Student: The target is a carrier domain-containing protein from Streptomyces.

Target sequence: MTSPVQTVREFILGRNPQLGQVPDDLDLIDSRAINSLAFVEFIFLLEEITGEAIDPEDVNLDDFRTVKAIEARFFEQKAAR

Starting antibody Fv: VH: EVQLQESGPGLVKPSQSLSLTCTVTGYSITSGNYWNWLRQLPGNKLEWMGYINYDGDTYYNPSLKRRISITRDTSKNQFFLQLNSVTTEDTATYYCARAEDGDKGTFYYWGQGTSVTVSS VL: DIQMTQTTSSLSASLGDRVTISCRASQDLYDYLNWYQQKPDGTVKLLIYYTSKLQSGVPSRFSGSGSGTDYSLTISNLDQDDIATYFCQQSVYLPPTFGGGTKLEIK

Co-folded model of the target and the binder:
Amino acid sequence: MTSPVQTVREFILGRNPQLGQVPDDLDLIDSRAINSLAFVEFIFLLEEITGEAIDPEDVNLDDFRTVKAIEARFFEQKAAR
Amino acid sequence: EVQLQESGPGLVKPSQSLSLTCTVTGYSITSGNYWNWLRQLPGNKLEWMGYINYDGDTYYNPSLKRRISITRDTSKNQFFLQLNSVTTEDTATYYCARAEDGDKGTFYYWGQGTSVTVSS
Amino acid sequence: DIQMTQTTSSLSASLGDRVTISCRASQDLYDYLNWYQQKPDGTVKLLIYYTSKLQSGVPSRFSGSGSGTDYSLTISNLDQDDIATYFCQQSVYLPPTFGGGTKLEIK
């Protein structure tokens, strides 16, 4: 089974033909790997992975800046039930 | 074990098209991965040319994008390079190579290479 | 495109020596730096990927290190089979780009 982080990488790779890899520290905003049109789809992907609704008022752009930030915000908190 | 083998003419005249075949054994080119062409120009200048992936999608080096076409024949497990309007600057050794899913820029398996000279 | 520089184009060493080949990138590679060996007959194989991971079948006397923009390949206990040209290559962006190569000769 593909991990949550790997699912996020595959989403980003599929929308960015100029990328060979998605490094954990790559700035996804500055590199335009996530843009406004893809953002809604990305939120739905994250809700599907986590099984929880995401309130837009509880997240900001920096939560999506790197794969590392995405993992910390959405995936590592899952393990701390 | 996966193997890649280049084939095609070793001599091409200027302004013609260069056509090469990569024959893949030990792995179906529709089962996964990225199927690439590279070349080595004089002076040890290795250049990535482009790929065709398992779904048939292509991506080309911008430096070549108006002259290059990569296609495949899935029934023969082969993929092809066509480079149009060649000049002597296209004289090189050409390689086919496989990159893996999730790592499009790392070439884990290479063909033996085939030398192509563009000359009148 | 990311420029890859190998400032040493050739070097000569003795059997049993340790050599280090340097590679510099024009921007951060996030450790996505590979090394390839090209034998005199033109055949190419992957030695090391992700800076320091050895490809299957590569002897442990090959090692890689570095970070950011500065990377190196070390070959210990040089053997006759190590006569080759060595290329660094970045895999973060397409087009993937290569260094100019370092030719190793055994004297």

Tutor: All structures and outcomes here are a model's predictions, plausible but unconfirmed by measurement.

Student: Take H: and L: as the heavy and light chains, each numbered sequentially, and unprefixed residues as the target's. The first candidate is L:V92I in CDR-L3, where the valine rests on P23 and makes backbone hydrogen bonds with G20 and Q21. What happens?

Tutor: The calculation has no real preference, so the starting design remains the baseline. Isoleucine keeps the G20 bond and P23 contact but loses the Q21 bond. H:Y34 and H:Y54 gain hydrogen bonds to E10, while H:Y59 leaves Q18 and L:Y30 leaves P23. These shifts may cancel out.

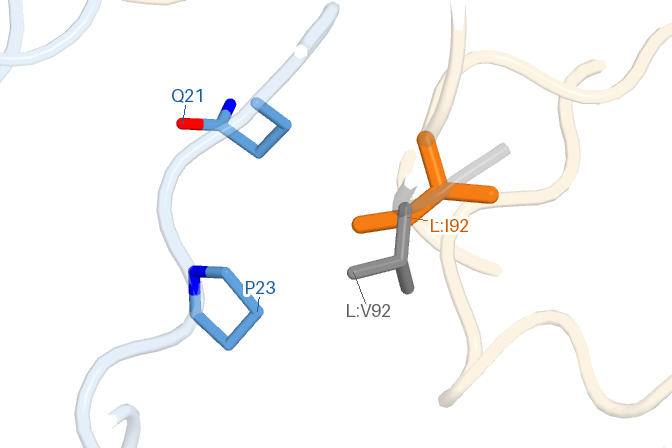
L:V92I beside Q21 and P23, with the old side chain gray, the new one orange and target residues blue. These views use one predicted model apiece and draw its polar contacts as dashes; the text follows the consensus of the predictions, so the two can differ.

Student: What about H:G105I + L:Y30W? The CDR-H3 glycine only grazes G20, and the CDR-L1 tyrosine lies against P23, D25 and L26.

Tutor: This pair is expected to be a weaker binder. Isoleucine packs against G20, and tryptophan keeps P23 and L26 but loses D25. The tyrosine bonds to E10 appear again, but H:D101 also comes close to E10. Repulsion between those acids could contribute, though neither substitution can be singled out.

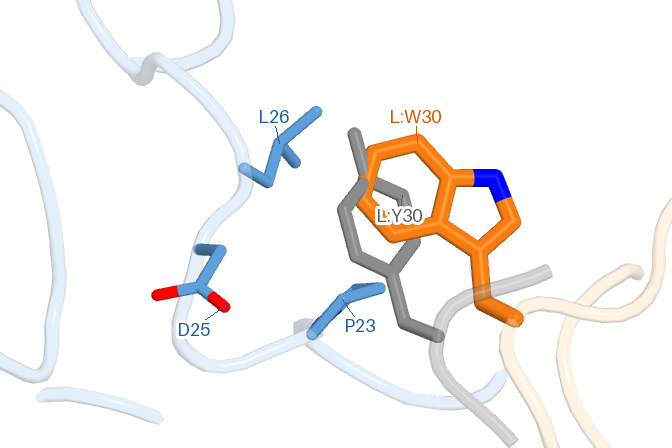
L:Y30W with P23, D25 and L26.

Student: And L:S91T + L:Y93G in CDR-L3? The serine brushes G20 and Q21, while the tyrosine sits against L19.

Tutor: The calculation disfavors it and finds no reliable binding arrangement, so there are no new contacts to read. Glycine removes a ring and loosens the backbone, while threonine adds a branch. Either might unsettle the loop.

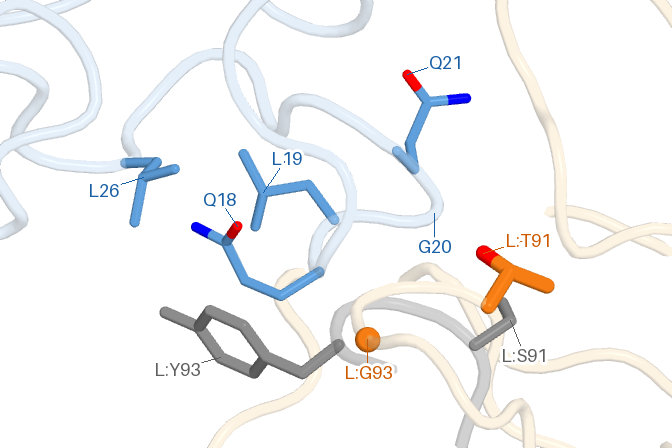
L:S91T + L:Y93G with Q18, L19, G20, Q21 and L26.

Student: H:D103 in CDR-H3 makes only glancing contact with G20 and Q21. How does H:D103Y fare?

Tutor: It is expected to bind more weakly, and the model cannot place it on the target with confidence. The aspartate may matter to the loop in a way its sparse contacts do not reveal.

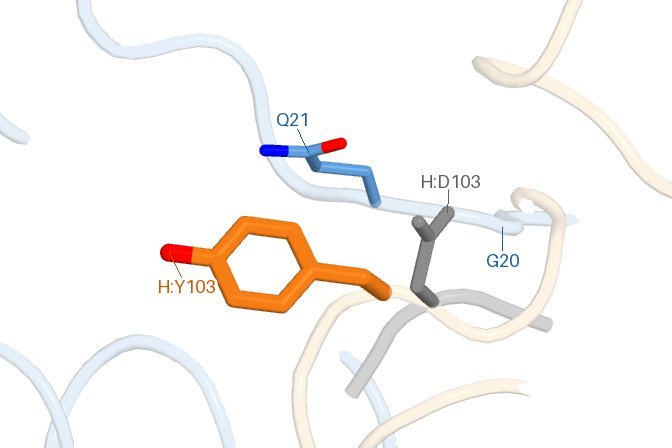
H:D103Y with G20 and Q21.

Student: Next is H:K104P + L:L29I. The CDR-H3 lysine hydrogen-bonds to the L19 backbone and meets G20 through packing and a backbone bond. The CDR-L1 leucine has no consistent target contact.

Tutor: Predicted binding is about unchanged, and the baseline stays. Proline still packs against G20 but loses the hydrogen bonds, and the isoleucine remains out of contact. Perhaps a stiffer loop offsets the lost bonds, but the contacts do not establish that.

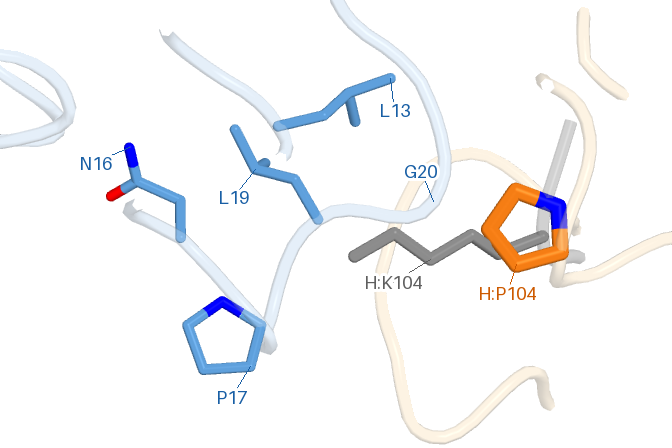
H:K104P with L13, N16, P17, L19 and G20.

Student: What does L:S91N do alone, given that the serine hardly reaches G20 and Q21?

Tutor: It is disfavored by the calculation, even though the asparagine gains a backbone hydrogen bond with Q21. The contacts do not explain this. Since threonine also appears in a disfavored candidate, the site may prefer a small side chain.

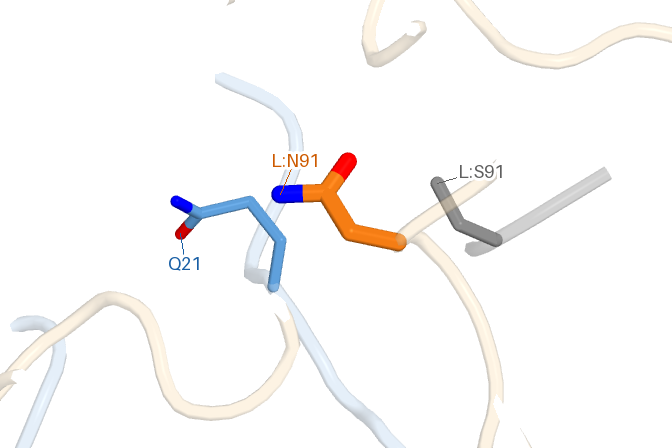
L:S91N beside Q21.

Student: Consider H:G102D + L:S52N. The CDR-H3 glycine bonds to Q21 through its backbone, and the CDR-L2 serine makes no lasting contact.

Tutor: The calculation puts this level with the baseline, so neither is kept. Aspartate preserves the Q21 bond, and asparagine stays off the target. A backbone bond can survive a side-chain change, which probably explains the tolerance.

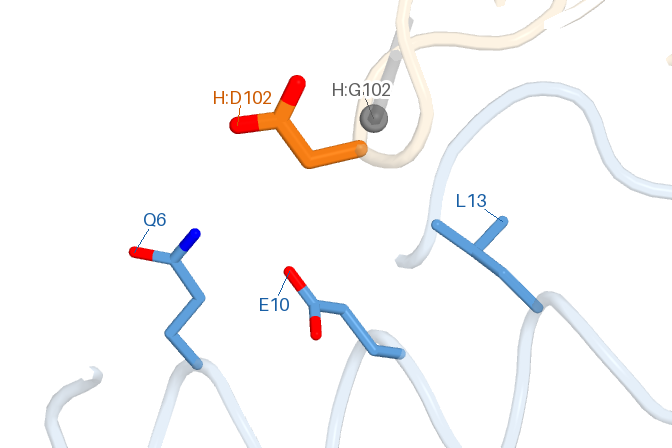
H:G102D with Q6, E10 and L13.

Student: How about H:D103T, replacing that aspartate at the edge of G20 and Q21?

Tutor: A weaker binder is expected. Threonine touches the same residues just as lightly, and H:Y59 loses contact with Q18. Threonine is close to aspartate in size, so charge or side-chain shape may matter here.

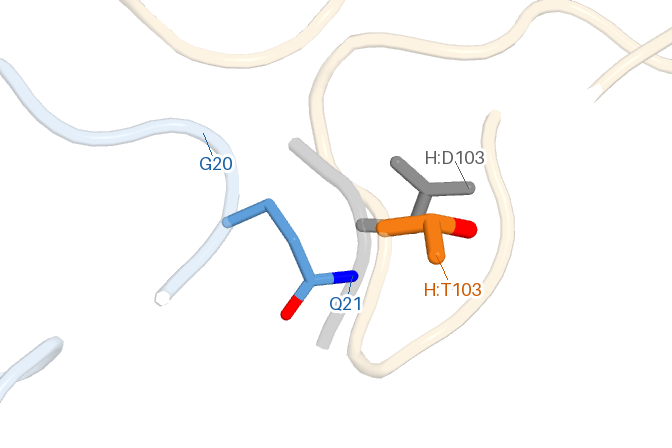
H:D103T with G20 and Q21.

Student: Then H:G105T + L:Y93N? The glycine skims G20, and the tyrosine contacts L19.

Tutor: The calculation disfavors the pair. Threonine packs against G20, but asparagine only brushes Q18, L19 and G20. The tyrosine bonds to E10 appear, while the H:G102 bond to Q21 goes, along with H:Y59 on Q18 and L:Y30 on P23. Losing the ring against L19 is a plausible cost, but so is constraining CDR-H3 by replacing its glycine.

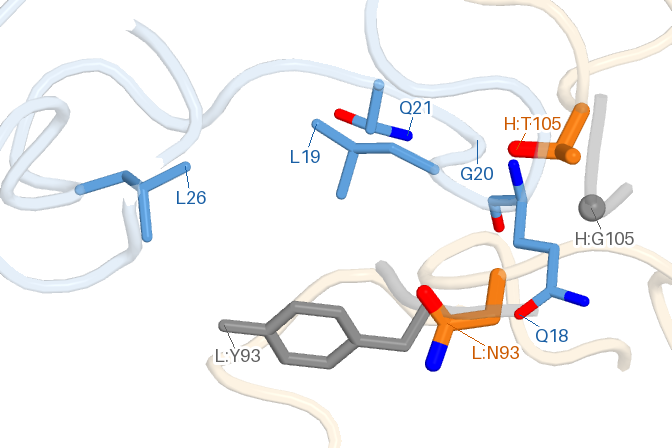
H:G105T + L:Y93N with Q18, L19, G20, Q21 and L26.

Student: H:D103E keeps the negative charge where aspartate grazes G20 and Q21. What is the prediction?

Tutor: This too is expected to bind more weakly. Glutamate makes the same faint contacts, so they offer no explanation. Charge alone seems insufficient; taken with tyrosine and threonine, the result suggests a need for aspartate's particular short, acidic side chain.

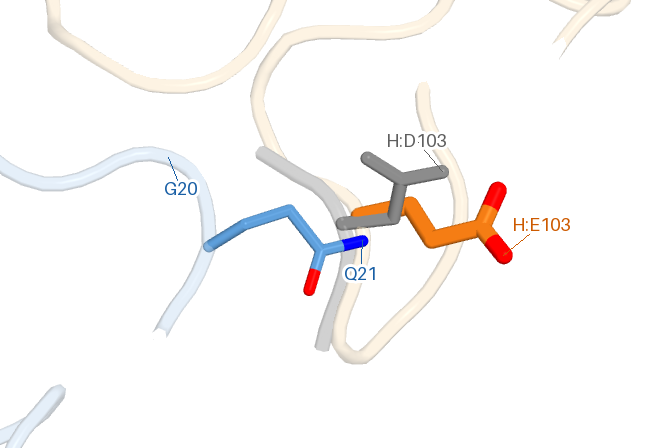
H:D103E with G20 and Q21.

Student: In CDR-L1, L:Y32 lies against Q21 and P23. What comes of L:Y32L?

Tutor: It is strongly favored by the calculation and becomes the baseline. Leucine contacts the same residues, while H:Y34 and H:Y54 gain hydrogen bonds to E10. H:K104 loses its bond to L19, L:V92 its bond with Q21, and H:Y59 its contact with Q18. A smaller nonpolar side chain may fit the P23 ring better and let the antibody settle differently. The E10 bonds cannot be the whole reason, since disfavored candidates have them too.

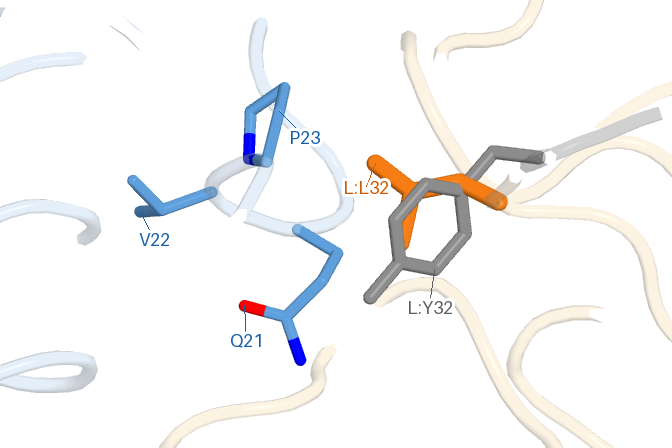
L:Y32L with Q21, V22 and P23.

Student: With L:L32 in place, what does L:V92I do? The valine now has just its backbone bond with G20.

Tutor: This time a stronger binder is expected, and the substitution is carried forward. Isoleucine retains that bond, while L:Y50 loses a hydrogen bond to D24 and L:Y93 loses contact with Q18, so the contacts do not account for the gain. The same substitution is neutral alongside L:Y32, suggesting that its value depends on the surrounding residues.

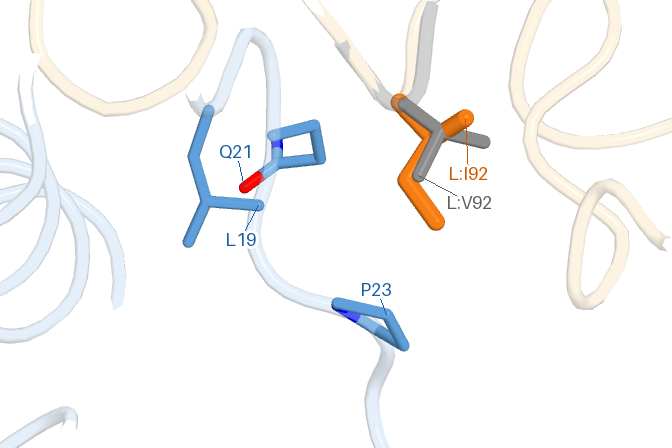
L:V92I with L19, Q21 and P23.

Student: What about H:D101T + H:K104R in CDR-H3? The aspartate presses against the like-charged E10. The lysine now bonds to the backbones of L13 and P17, packs against L13 and G20, and shares a backbone bond with G20.

Tutor: The calculation favors the pair, and both join the baseline. Threonine still contacts E10, without the like charge, and its backbone bonds to Q6. Arginine bonds to the backbones of L13, N16 and L19 while keeping the packing and the G20 bond. H:Y54 also settles against E10. Relieved repulsion and arginine's broad hydrogen-donating tip could both help, but their shares cannot be separated.

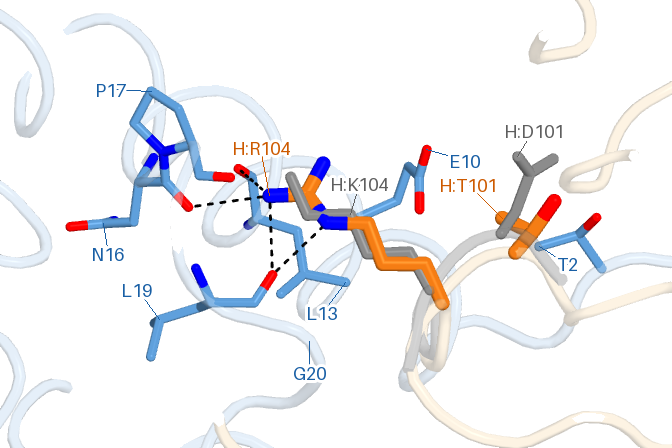
H:D101T + H:K104R with T2, E10, L13, N16, P17, L19 and G20.

Student: That arginine reaches L13, N16, L19 and G20. How does H:R104N compare?

Tutor: It is expected to be a weaker binder. Only the G20 packing and backbone bond remain, probably because asparagine is too short to reach the other backbone oxygens. That supports arginine in this baseline, although the earlier neutral proline candidate shows that such reach is not needed in every setting.

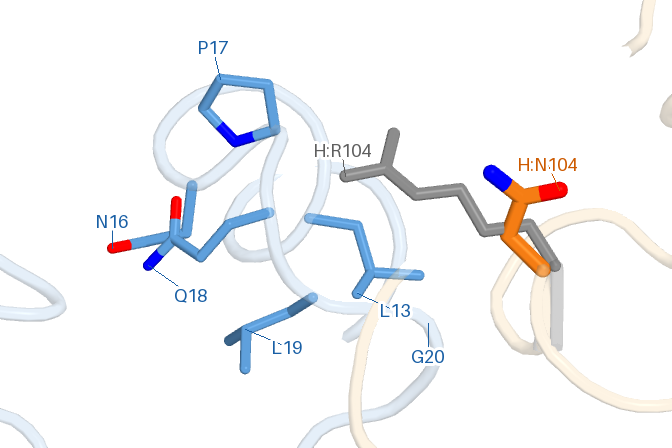
H:R104N with L13, N16, P17, Q18, L19 and G20.

Student: And H:D103E + L:L32I? The aspartate now packs against Q21 and hydrogen-bonds to it, while the leucine touches Q21 and P23.

Tutor: The calculation disfavors this combination. Glutamate still touches Q21 but moves its hydrogen bond to Q6, and isoleucine keeps leucine's contacts. H:T106 and L:S91 gain bonds to Q21 and L:I92 meets P23, but H:G102 loses its Q21 bond. Glutamate is the likelier cause, being disfavored alone earlier, though isoleucine is not tested separately.

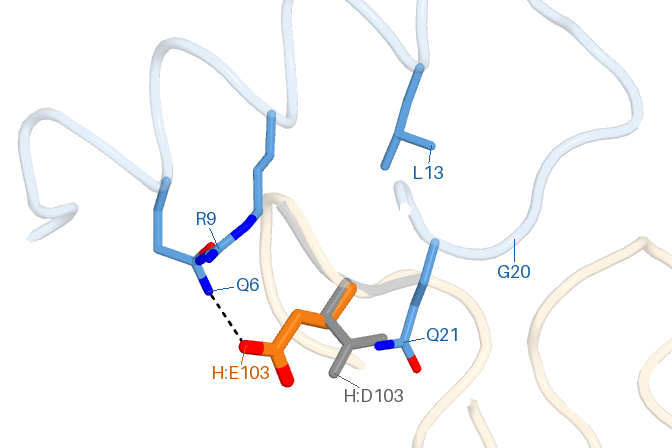
H:D103E with Q6, R9, L13, G20 and Q21.

Student: Take H:G102F + L:Y93F. The glycine backbone now bonds to E10 and Q21, and the tyrosine rests on Q18 and L19.

Tutor: A much weaker binder is expected. H:F102 packs against Q6 and keeps the Q21 bond, but its bond to E10 disappears, as do those from H:Y34 and H:Y54. L:F93 retains L19 but loses Q18. A bulky ring may push the heavy chain off E10, whereas the smaller aspartate is tolerated in the starting design. The missing tyrosine hydroxyl could also contribute.

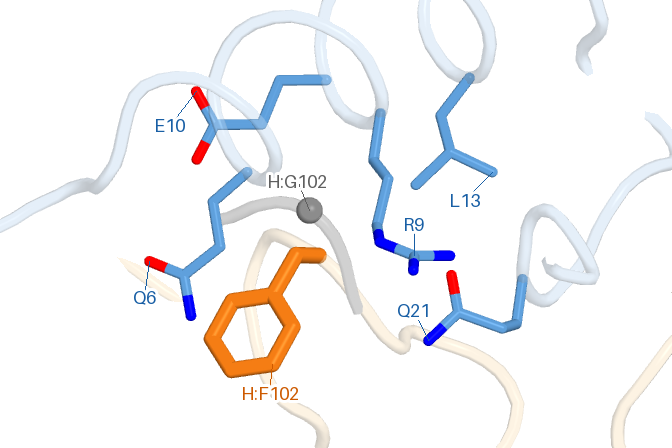
H:G102F with Q6, R9, E10, L13 and Q21.

Student: What of H:Y59W + L:L94F? The CDR-H2 tyrosine lies on P17. The CDR-L3 leucine contacts Q18 and G20 and has a backbone bond with Q18.

Tutor: The calculation sees little difference, so the baseline stands. Tryptophan stays on P17, and phenylalanine keeps leucine's contacts while adding L19. Both sites seem to have room for larger side chains, with no net predicted benefit.

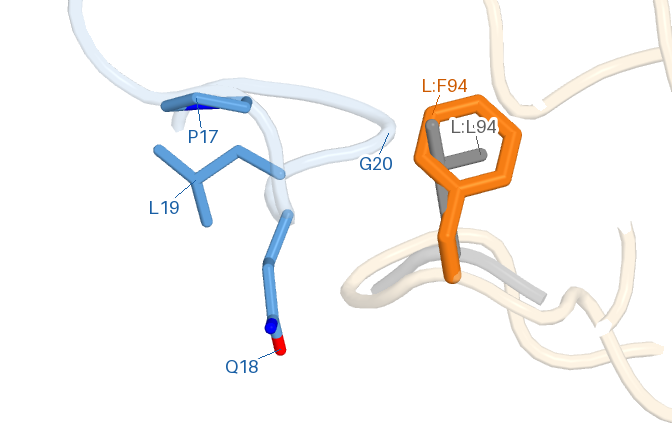
L:L94F with P17, Q18, L19 and G20.

Student: Which design comes out best overall?

Tutor: The one carrying H:D101T + H:K104R + L:Y32L + L:V92I. It is expected to be a much stronger binder than the starting design, and its interface is modelled with confidence.

Final sequence: VH: EVQLQESGPGLVKPSQSLSLTCTVTGYSITSGNYWNWLRQLPGNKLEWMGYINYDGDTYYNPSLKRRISITRDTSKNQFFLQLNSVTTEDTATYYCARAETGDRGTFYYWGQGTSVTVSS VL: DIQMTQTTSSLSASLGDRVTISCRASQDLYDLLNWYQQKPDGTVKLLIYYTSKLQSGVPSRFSGSGSGTDYSLTISNLDQDDIATYFCQQSIYLPPTFGGGTKLEIK

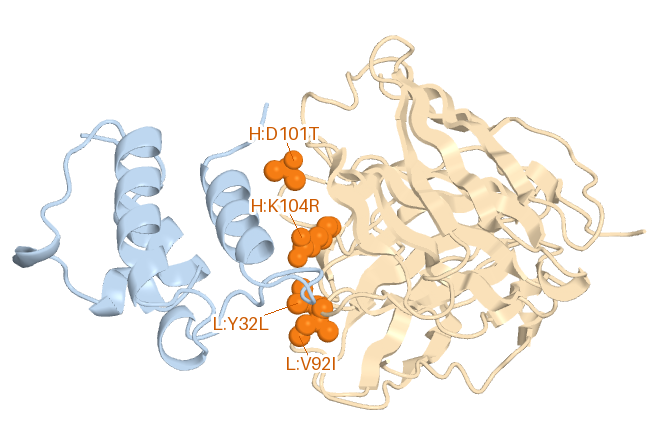
The whole final complex, with the target pale blue, the binder pale orange and side chains that differ from the start as orange spheres.

Student: So what does this target want from a binder?

Tutor: The predictions favor a binder that grips the loop from N16 to D24 and the nearby helix bearing Q6, E10 and L13. Much of that grip uses the target's backbone: H:R104, H:G105 and L:I92 bond with G20, L:S91 with Q21, and L:L94 with Q18. At H:104, a long hydrogen donor such as arginine also reaches L13, N16 and L19.

Around E10, the predictions favor the tyrosines H:Y34 and H:Y54, with a neutral threonine at H:101. Near Q21 and P23, they favor leucine over tyrosine at L:32, and then isoleucine at L:92. Aromatic rings at H:59, L:30 and L:93 cover P17, P23 and L19, respectively.

They argue against replacing H:D103, enlarging L:S91 or shortening H:R104 to asparagine. With less certainty, because the evidence comes from paired substitutions, they also argue against an acid next to E10 at H:101, bulk at H:102 or H:105, and replacing L:Y93.